Replacements in a minibinder against an amidohydrolase

The binder covers a patch on an amidohydrolase from Bacteria candidate phyla, made of a short helix, neighbouring strands and several loops. The helix exposes a tryptophan and a leucine, with glutamates nearby. All structures and binding effects here are model predictions, and experiments might show something different.

The target sequence, possibly one domain of the enzyme, is MIYLLINAVVHTHDDSLPIAQALAVRDGRIVEVGGSDEILWLREDDYEVIDLDGRTVVPVSGMLAPGKPANFNVLDGENTVEAWLEGVRRMVRP

The starting binder, a helical protein of 88 residues, is DPEFEAGMDALYKAAHDLGQRDVILALFSFKRQVDAARSSGERDAALEESLARIRELIAASDMGPEDKRELLGKIERTLRELIAELNQ

Predicted starting complex, target first:
């Protein structure tokens, strides 16, 4: 499953690109991080586009960069609302 | 640089319209290399390395011969023009 997560504040923990606005996830790994408009060019019919509505994305550990595991939390304010582990999306119960 | 960004966006669109995701990823890699480059020599090296990779990807693709020729031609022309502009 391939996901394009857009419209976010992505804290990459990668000094070469500390903040991004989108990321692409494929088969449990990050394919790319960058601007939302750039990432959307990767879209194909079988991709899922997820608009994160300005939410913050933070890595569980390490960094969010091409080739790295897709391990991150999606935050709404101070609250974790999604947890992604090796590309598996889990909604955090309200 | 708005003109560089517009040129890259045109290439992303052309590759997207032909279903060539690996070409889009190679174009992202090119842009990262150019953004990090500190000299015209480094920009020229990024150009030639990226064109070599893109030629391979297009050759290996399932596109028809005319689409291969048109996409590769557009990419080569555009990337060379963008680098020439940056190097002046």
């Amino acid at each position: 499953m391939i996901y394009l997560l857009i419209n976010a504040v992505v804290h990459t923990h990668d000094d070469s690109l500390p903040i991004a606005q989108a990321l692409a996830v494929r088969d449990g790994r990050i394919v790319e991080v960058g601007g939302s408009d750039e990432i959307l060019w990767l879209r194909e019919d079988d991709y899922e586009v997820i608009d994160l509505d300005g939410r913050t994305v933070v890595p569980v550990s390490g960094m969010l960069a091409p080739g790295k595991p897709a391990n991150f939390n999606v935050l709404d304010g101070e609250n974790t609302v999604e947890a992604w582990l090796e590309g598996v999306r889990r909604m955090v119960r309200p | 640089d708005p003109e560089f960004e517009a040129g890259m966006d045109a290439l992303y669109k052309a590759a997207h319209d032909l279903g060539q995701r690996d070409v889009i990823l190679a174009l992202f890699s090119f842009k990262r290399q150019v953004d990090a480059a500190r000299s015209s020599g480094e920009r020229d090296a990024a150009l030639e390395e990226s064109l070599a990779r893109i030629r391979e990807l297009i050759a290996a693709s399932d596109m028809g011969p005319e689409d291969k020729r048109e996409l590769l031609g557009k990419i080569e022309r555009t990337l060379r023009e963008l680098i020439a502009e940056l190097n002046q």

At the start, binder Y12, K13 and H16 in helix 1 lie against target W41, while helix 2 runs across target L42, E38 and E32. Each mutant is compared with the parent, the best design up to that point.

E5N, in binder helix 1, leaves predicted binding about the same. E5 sits near the like charge of target E38, whereas N5 has no lasting contact, and binder R21 gains a salt bridge to target E44. Neither change yields a net benefit, so the parent stays.

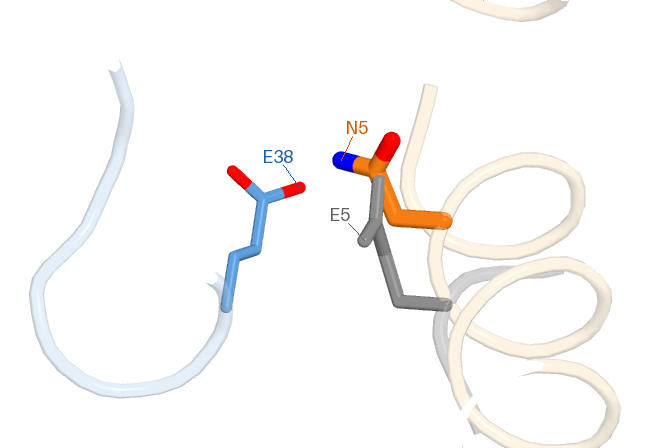
E5N near target E38, with the old side chain in gray, the new one in orange and target residues in blue. Dashes in these pictures mark polar contacts in a single prediction; only those that persist from model to model count as bonds in the text.

Y12M with R32I is predicted to bind much more weakly. In the parent, Y12 rests on target W41 and R32, in helix 2, forms a salt bridge with target E32. The mutant cannot be placed reliably. Losing either the aromatic ring or the positive charge could be responsible.

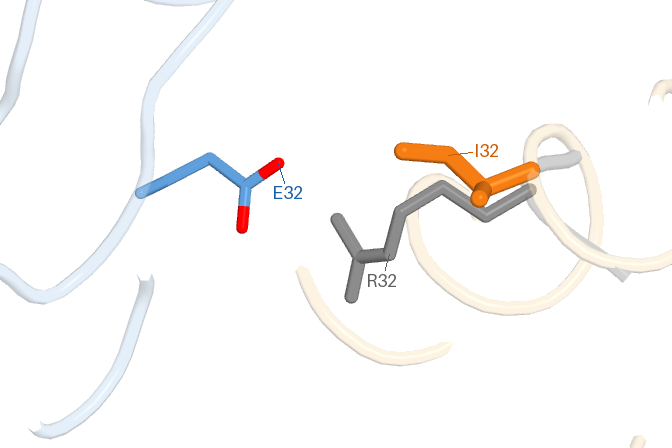
R32I beside target E32, with the mutant laid onto the parent's pose.

Q33R, in helix 2, makes no appreciable difference in silico. Neither side chain keeps a contact with the target, so the added charge apparently finds no partner. It is not kept.

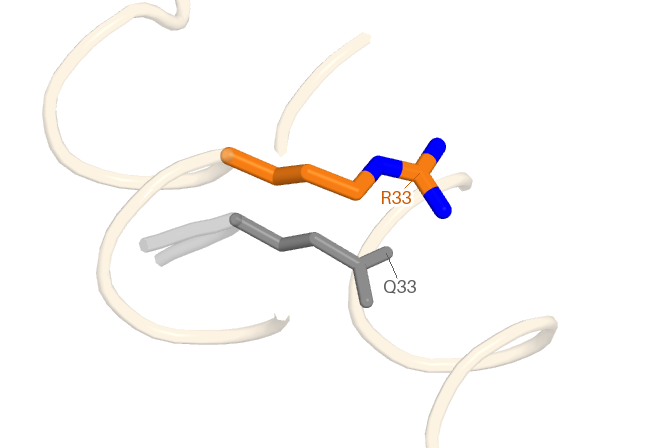
Q33R, with no target residue close enough to draw.

For Y12E the predicted effect is negative. The tyrosine packs against target W41, while the glutamate mutant has no dependable pose. A likely explanation is that glutamate gives up a broad ring surface and brings negative charge near target E38.

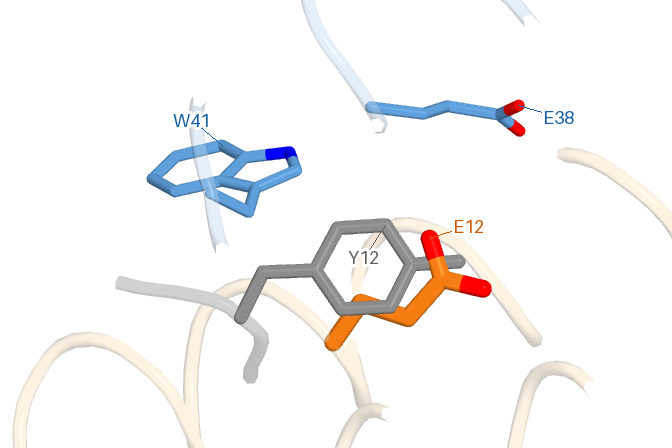
Y12E with target E38 and W41.

R21Y with F28Y, both in helix 2, underperforms badly in silico. The parent's R21 lies against target Y47 and hydrogen bonds to it, close to the like charge of target R26. F28 fits against target E32, E38 and L42. The mutant's placement is uncertain, and this pair alone cannot show which tyrosine is at fault.

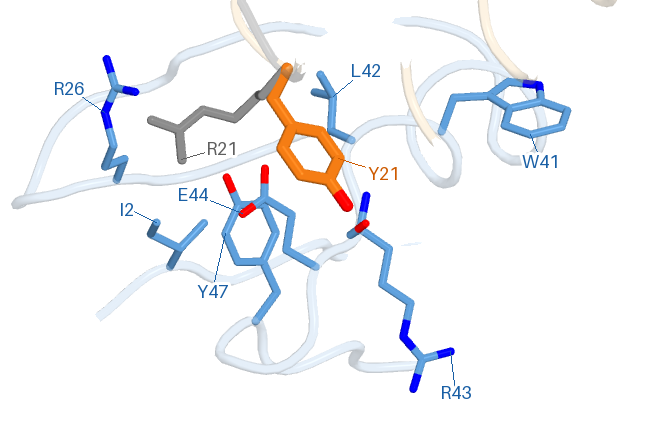
R21Y laid onto the parent's pose, with target I2, R26, W41, L42, R43, E44 and Y47.

F28Y by itself is predicted to bind far more weakly, again without a trustworthy pose. It adds only a hydroxyl to the ring lying on target E32, E38 and L42, which suggests little room there or a penalty for burying a polar group. This could account for the previous loss, leaving R21Y unresolved.

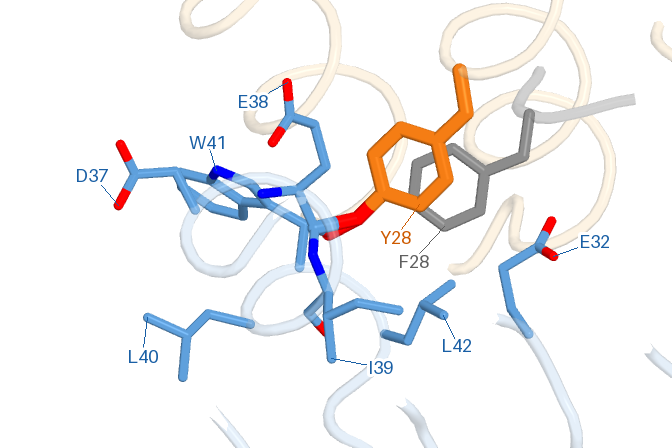
F28Y among target E32, D37, E38, I39, L40, W41 and L42.

K13Y underperforms the parent in silico. Lysine can lay its flexible carbon chain along target W41 while leaving its charge in water. A rigid ring may fit that space less well, though the mutant's pose is too uncertain to tell.

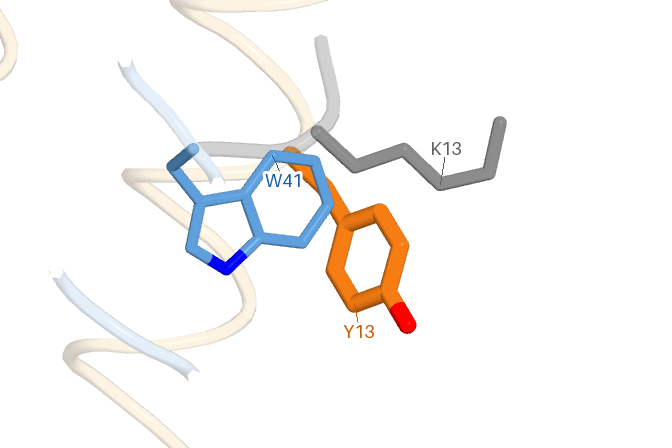
K13Y beside target W41.

The predicted effect of D9R with L25S is negative, and no clear binding arrangement emerges. D9, in helix 1, only grazes target W41, while L25, in helix 2, packs against target V31 and L42. A small polar serine would plausibly leave that hydrophobic surface uncovered, but the charge reversal may also contribute.

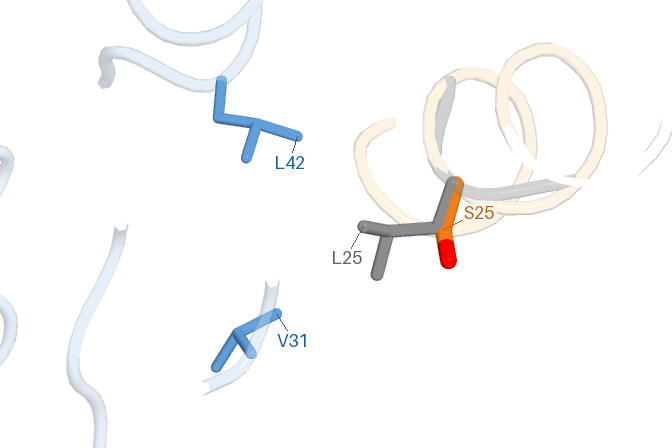
L25S laid onto the parent's pose, with target V31 and L42.

With D67E, predicted binding is essentially unchanged. This helix 4 position makes no sustained target contact with either acid, so the extra length presumably goes unused. The parent stays.

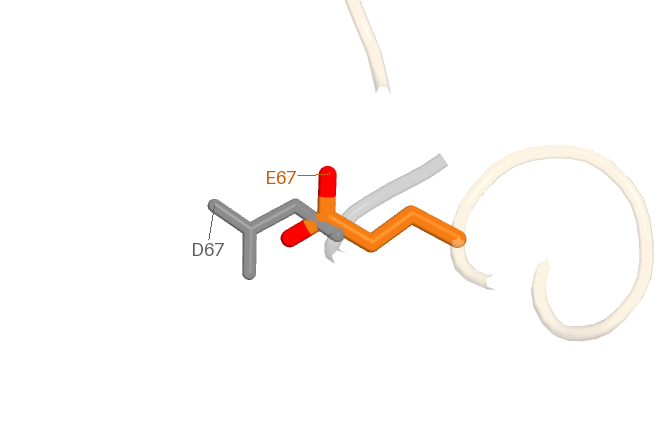
D67E, with no target residue within drawing range.

D9I performs about as well as the parent in silico. Like aspartate, isoleucine only skims target W41, so hydrophobicity alone seems to offer nothing here. It is set aside.

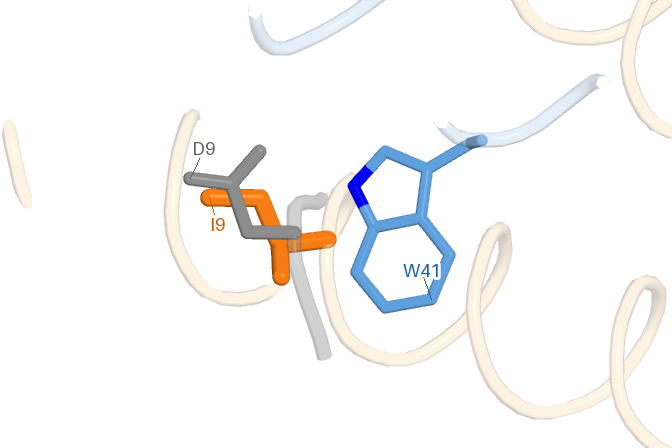
D9I beside target W41.

R21Q is predicted to bind more tightly. Arginine touches target Y47 but sits near the positive target R26. Glutamine instead packs against target L42 and E44 and hydrogen bonds to E44. The gain probably reflects both relief from repulsion and the fit of a shorter, neutral amide. This mutant becomes the parent.

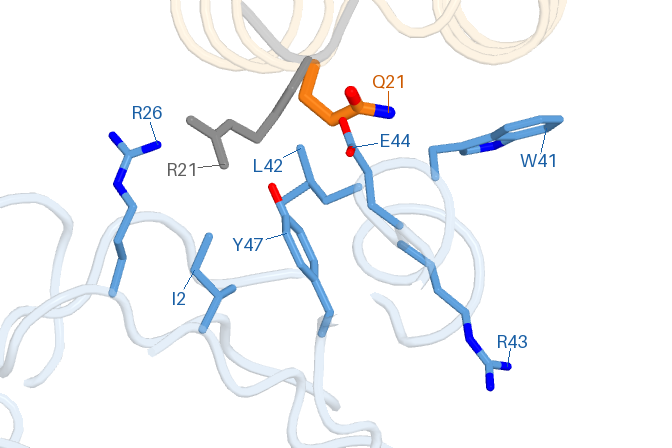
R21Q with target I2, R26, W41, L42, R43, E44 and Y47.

E5Y with R32Y is predicted to bind more weakly. Y5 loses the proximity of E5 to target E38 and holds no contact of its own. Y32 packs against target S16 and hydrogen bonds to it, but gives up the salt bridge to target E32. Since E5N has little effect, that lost bridge is the likelier cause, although neither replacement is tested alone.

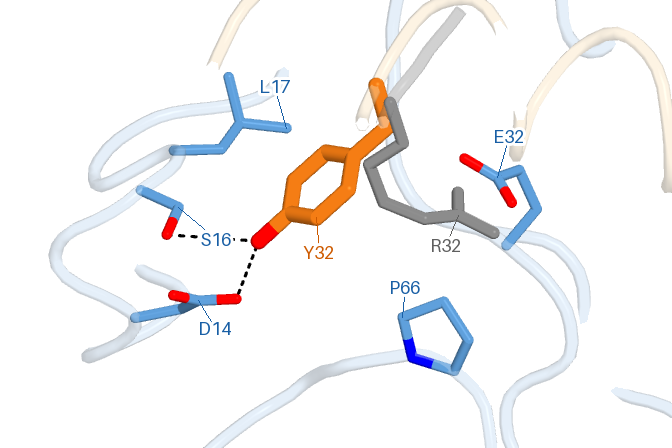
R32Y with target D14, S16, L17, E32 and P66.

L25A has a strongly negative predicted effect. In this parent, L25 lies on target L42, and the alanine mutant has no reliable placement. A methyl group is probably too short to cover that leucine, which agrees with the loss in the mutant containing L25S.

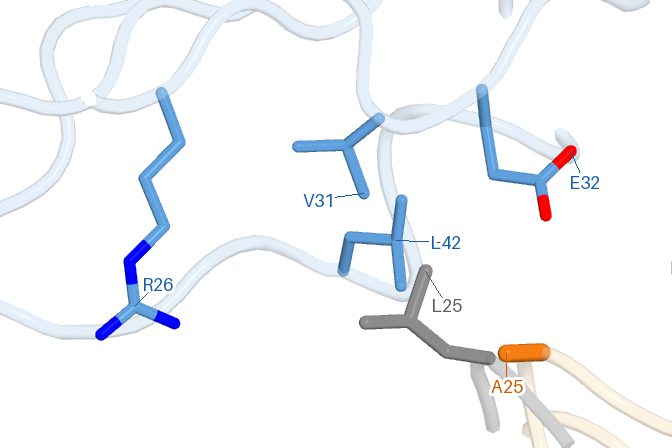
L25A with target R26, V31, E32 and L42.

I24G, in helix 2, underperforms by a wide margin in silico, leaving the pose unresolved. I24 spans target W41 and L42. Glycine removes that hydrophobic bridge and also tends to loosen helices, and either effect could explain the result.

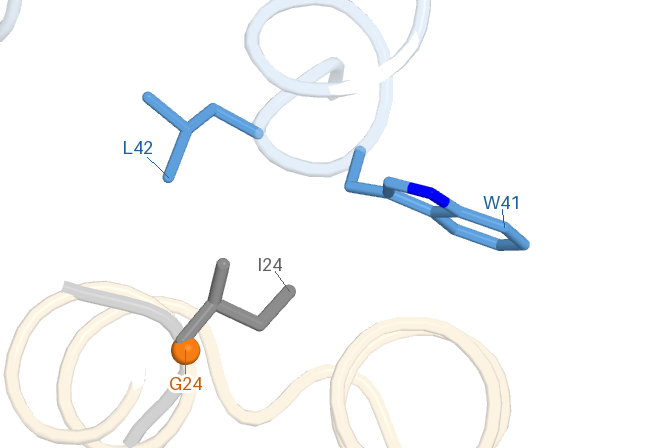
I24G laid onto the parent's pose, with target W41 and L42.

D9E outperforms the parent in silico and is carried forward. Both acids make only marginal contact with target W41, so the contacts do not explain the gain. Glutamate's longer reach or its greater preference for helices might help.

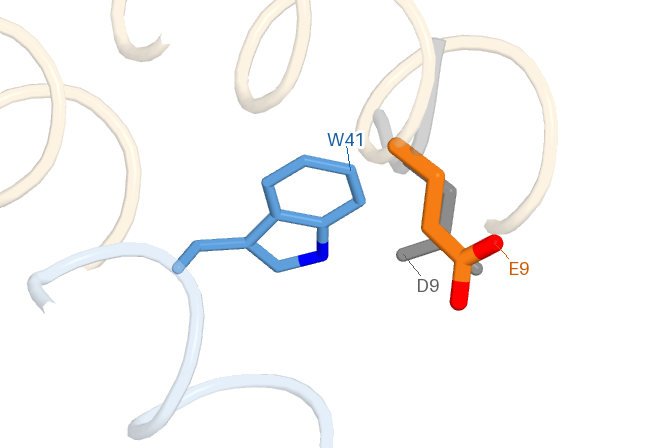
D9E beside target W41.

Y12M with K13F is predicted to bind much more weakly. Both original residues press against target W41, and the mutant settles into no convincing pose. The result echoes Y12E and K13Y and suggests that W41 needs a particular shape around it, beyond general hydrophobicity. The share of each replacement is unknown.

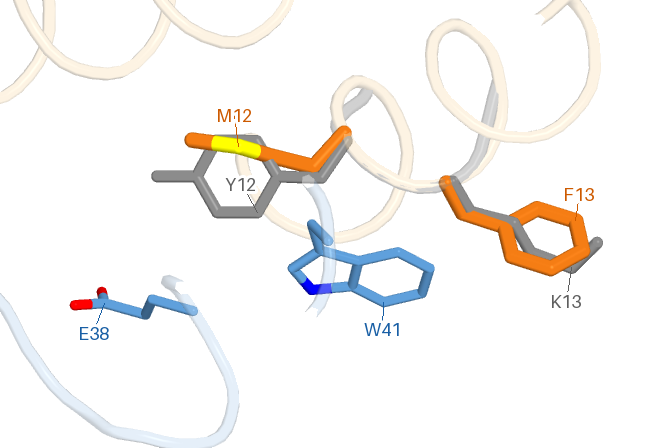
Y12M and K13F with target E38 and W41.

For F28L with E42Q the predicted effect is positive, and both replacements are kept. L28 retains the packing of F28 against target E32, E38 and L42. Binder position 42, in helix 3, stays out of steady contact. Meanwhile binder E9 gains a hydrogen bond to target W41, and binder Y12 now packs against target E38 and hydrogen bonds to it. The smaller leucine may let helix 1 settle closer, but its effect cannot be separated from that of removing the charge at binder position 42.

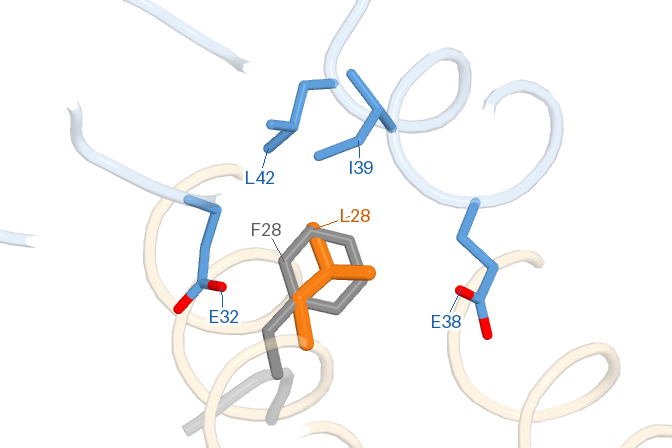
F28L with target E32, E38, I39 and L42.

The best design overall carries D9E, R21Q, F28L and E42Q. It is predicted to bind far more tightly than the start, with a well-defined modelled interface.

Its sequence is DPEFEAGMEALYKAAHDLGQQDVILALLSFKRQVDAARSSGQRDAALEESLARIRELIAASDMGPEDKRELLGKIERTLRELIAELNQ

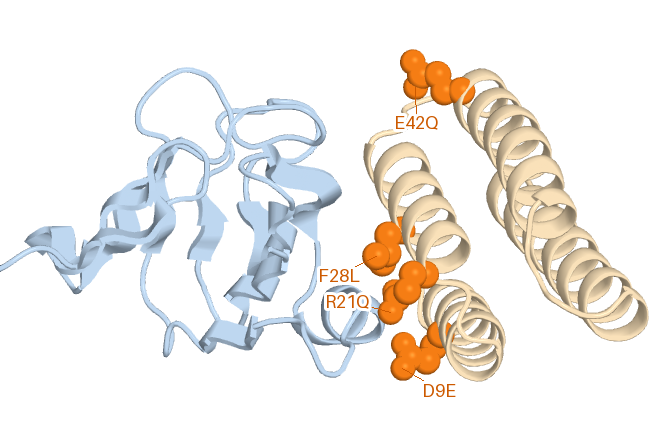
The final complex, with the target in pale blue, the binder in pale orange and side chains that differ from the start as orange spheres.

The predictions favor a binder that closely covers target W41 and L42. Around W41, they favor tyrosine at binder position 12, lysine at 13 and glutamate at 9, alongside the untested H16. Binder positions 24 and 25 appear to need substantial hydrophobic side chains such as isoleucine and leucine. Position 28 suits a nonpolar side chain, with leucine in the best design.

Around this core, the modelled interface uses matched polar groups. Neutral Q21 on the binder hydrogen bonds to target E44 and the backbone of target L42. Binder K31, never varied, forms a salt bridge with target E38, and binder R32 forms one with target E32 while resting on target L17 and P66. The replacements tried alone at binder positions 5, 33 and 67 matter little.

The predictions argue against trimming binder positions 24 or 25 to tiny residues, or placing tyrosine at 28 or 13, an acid at 12 or a positive charge near target R26. Less certainly, they also discourage giving up the positive charge that faces target E32.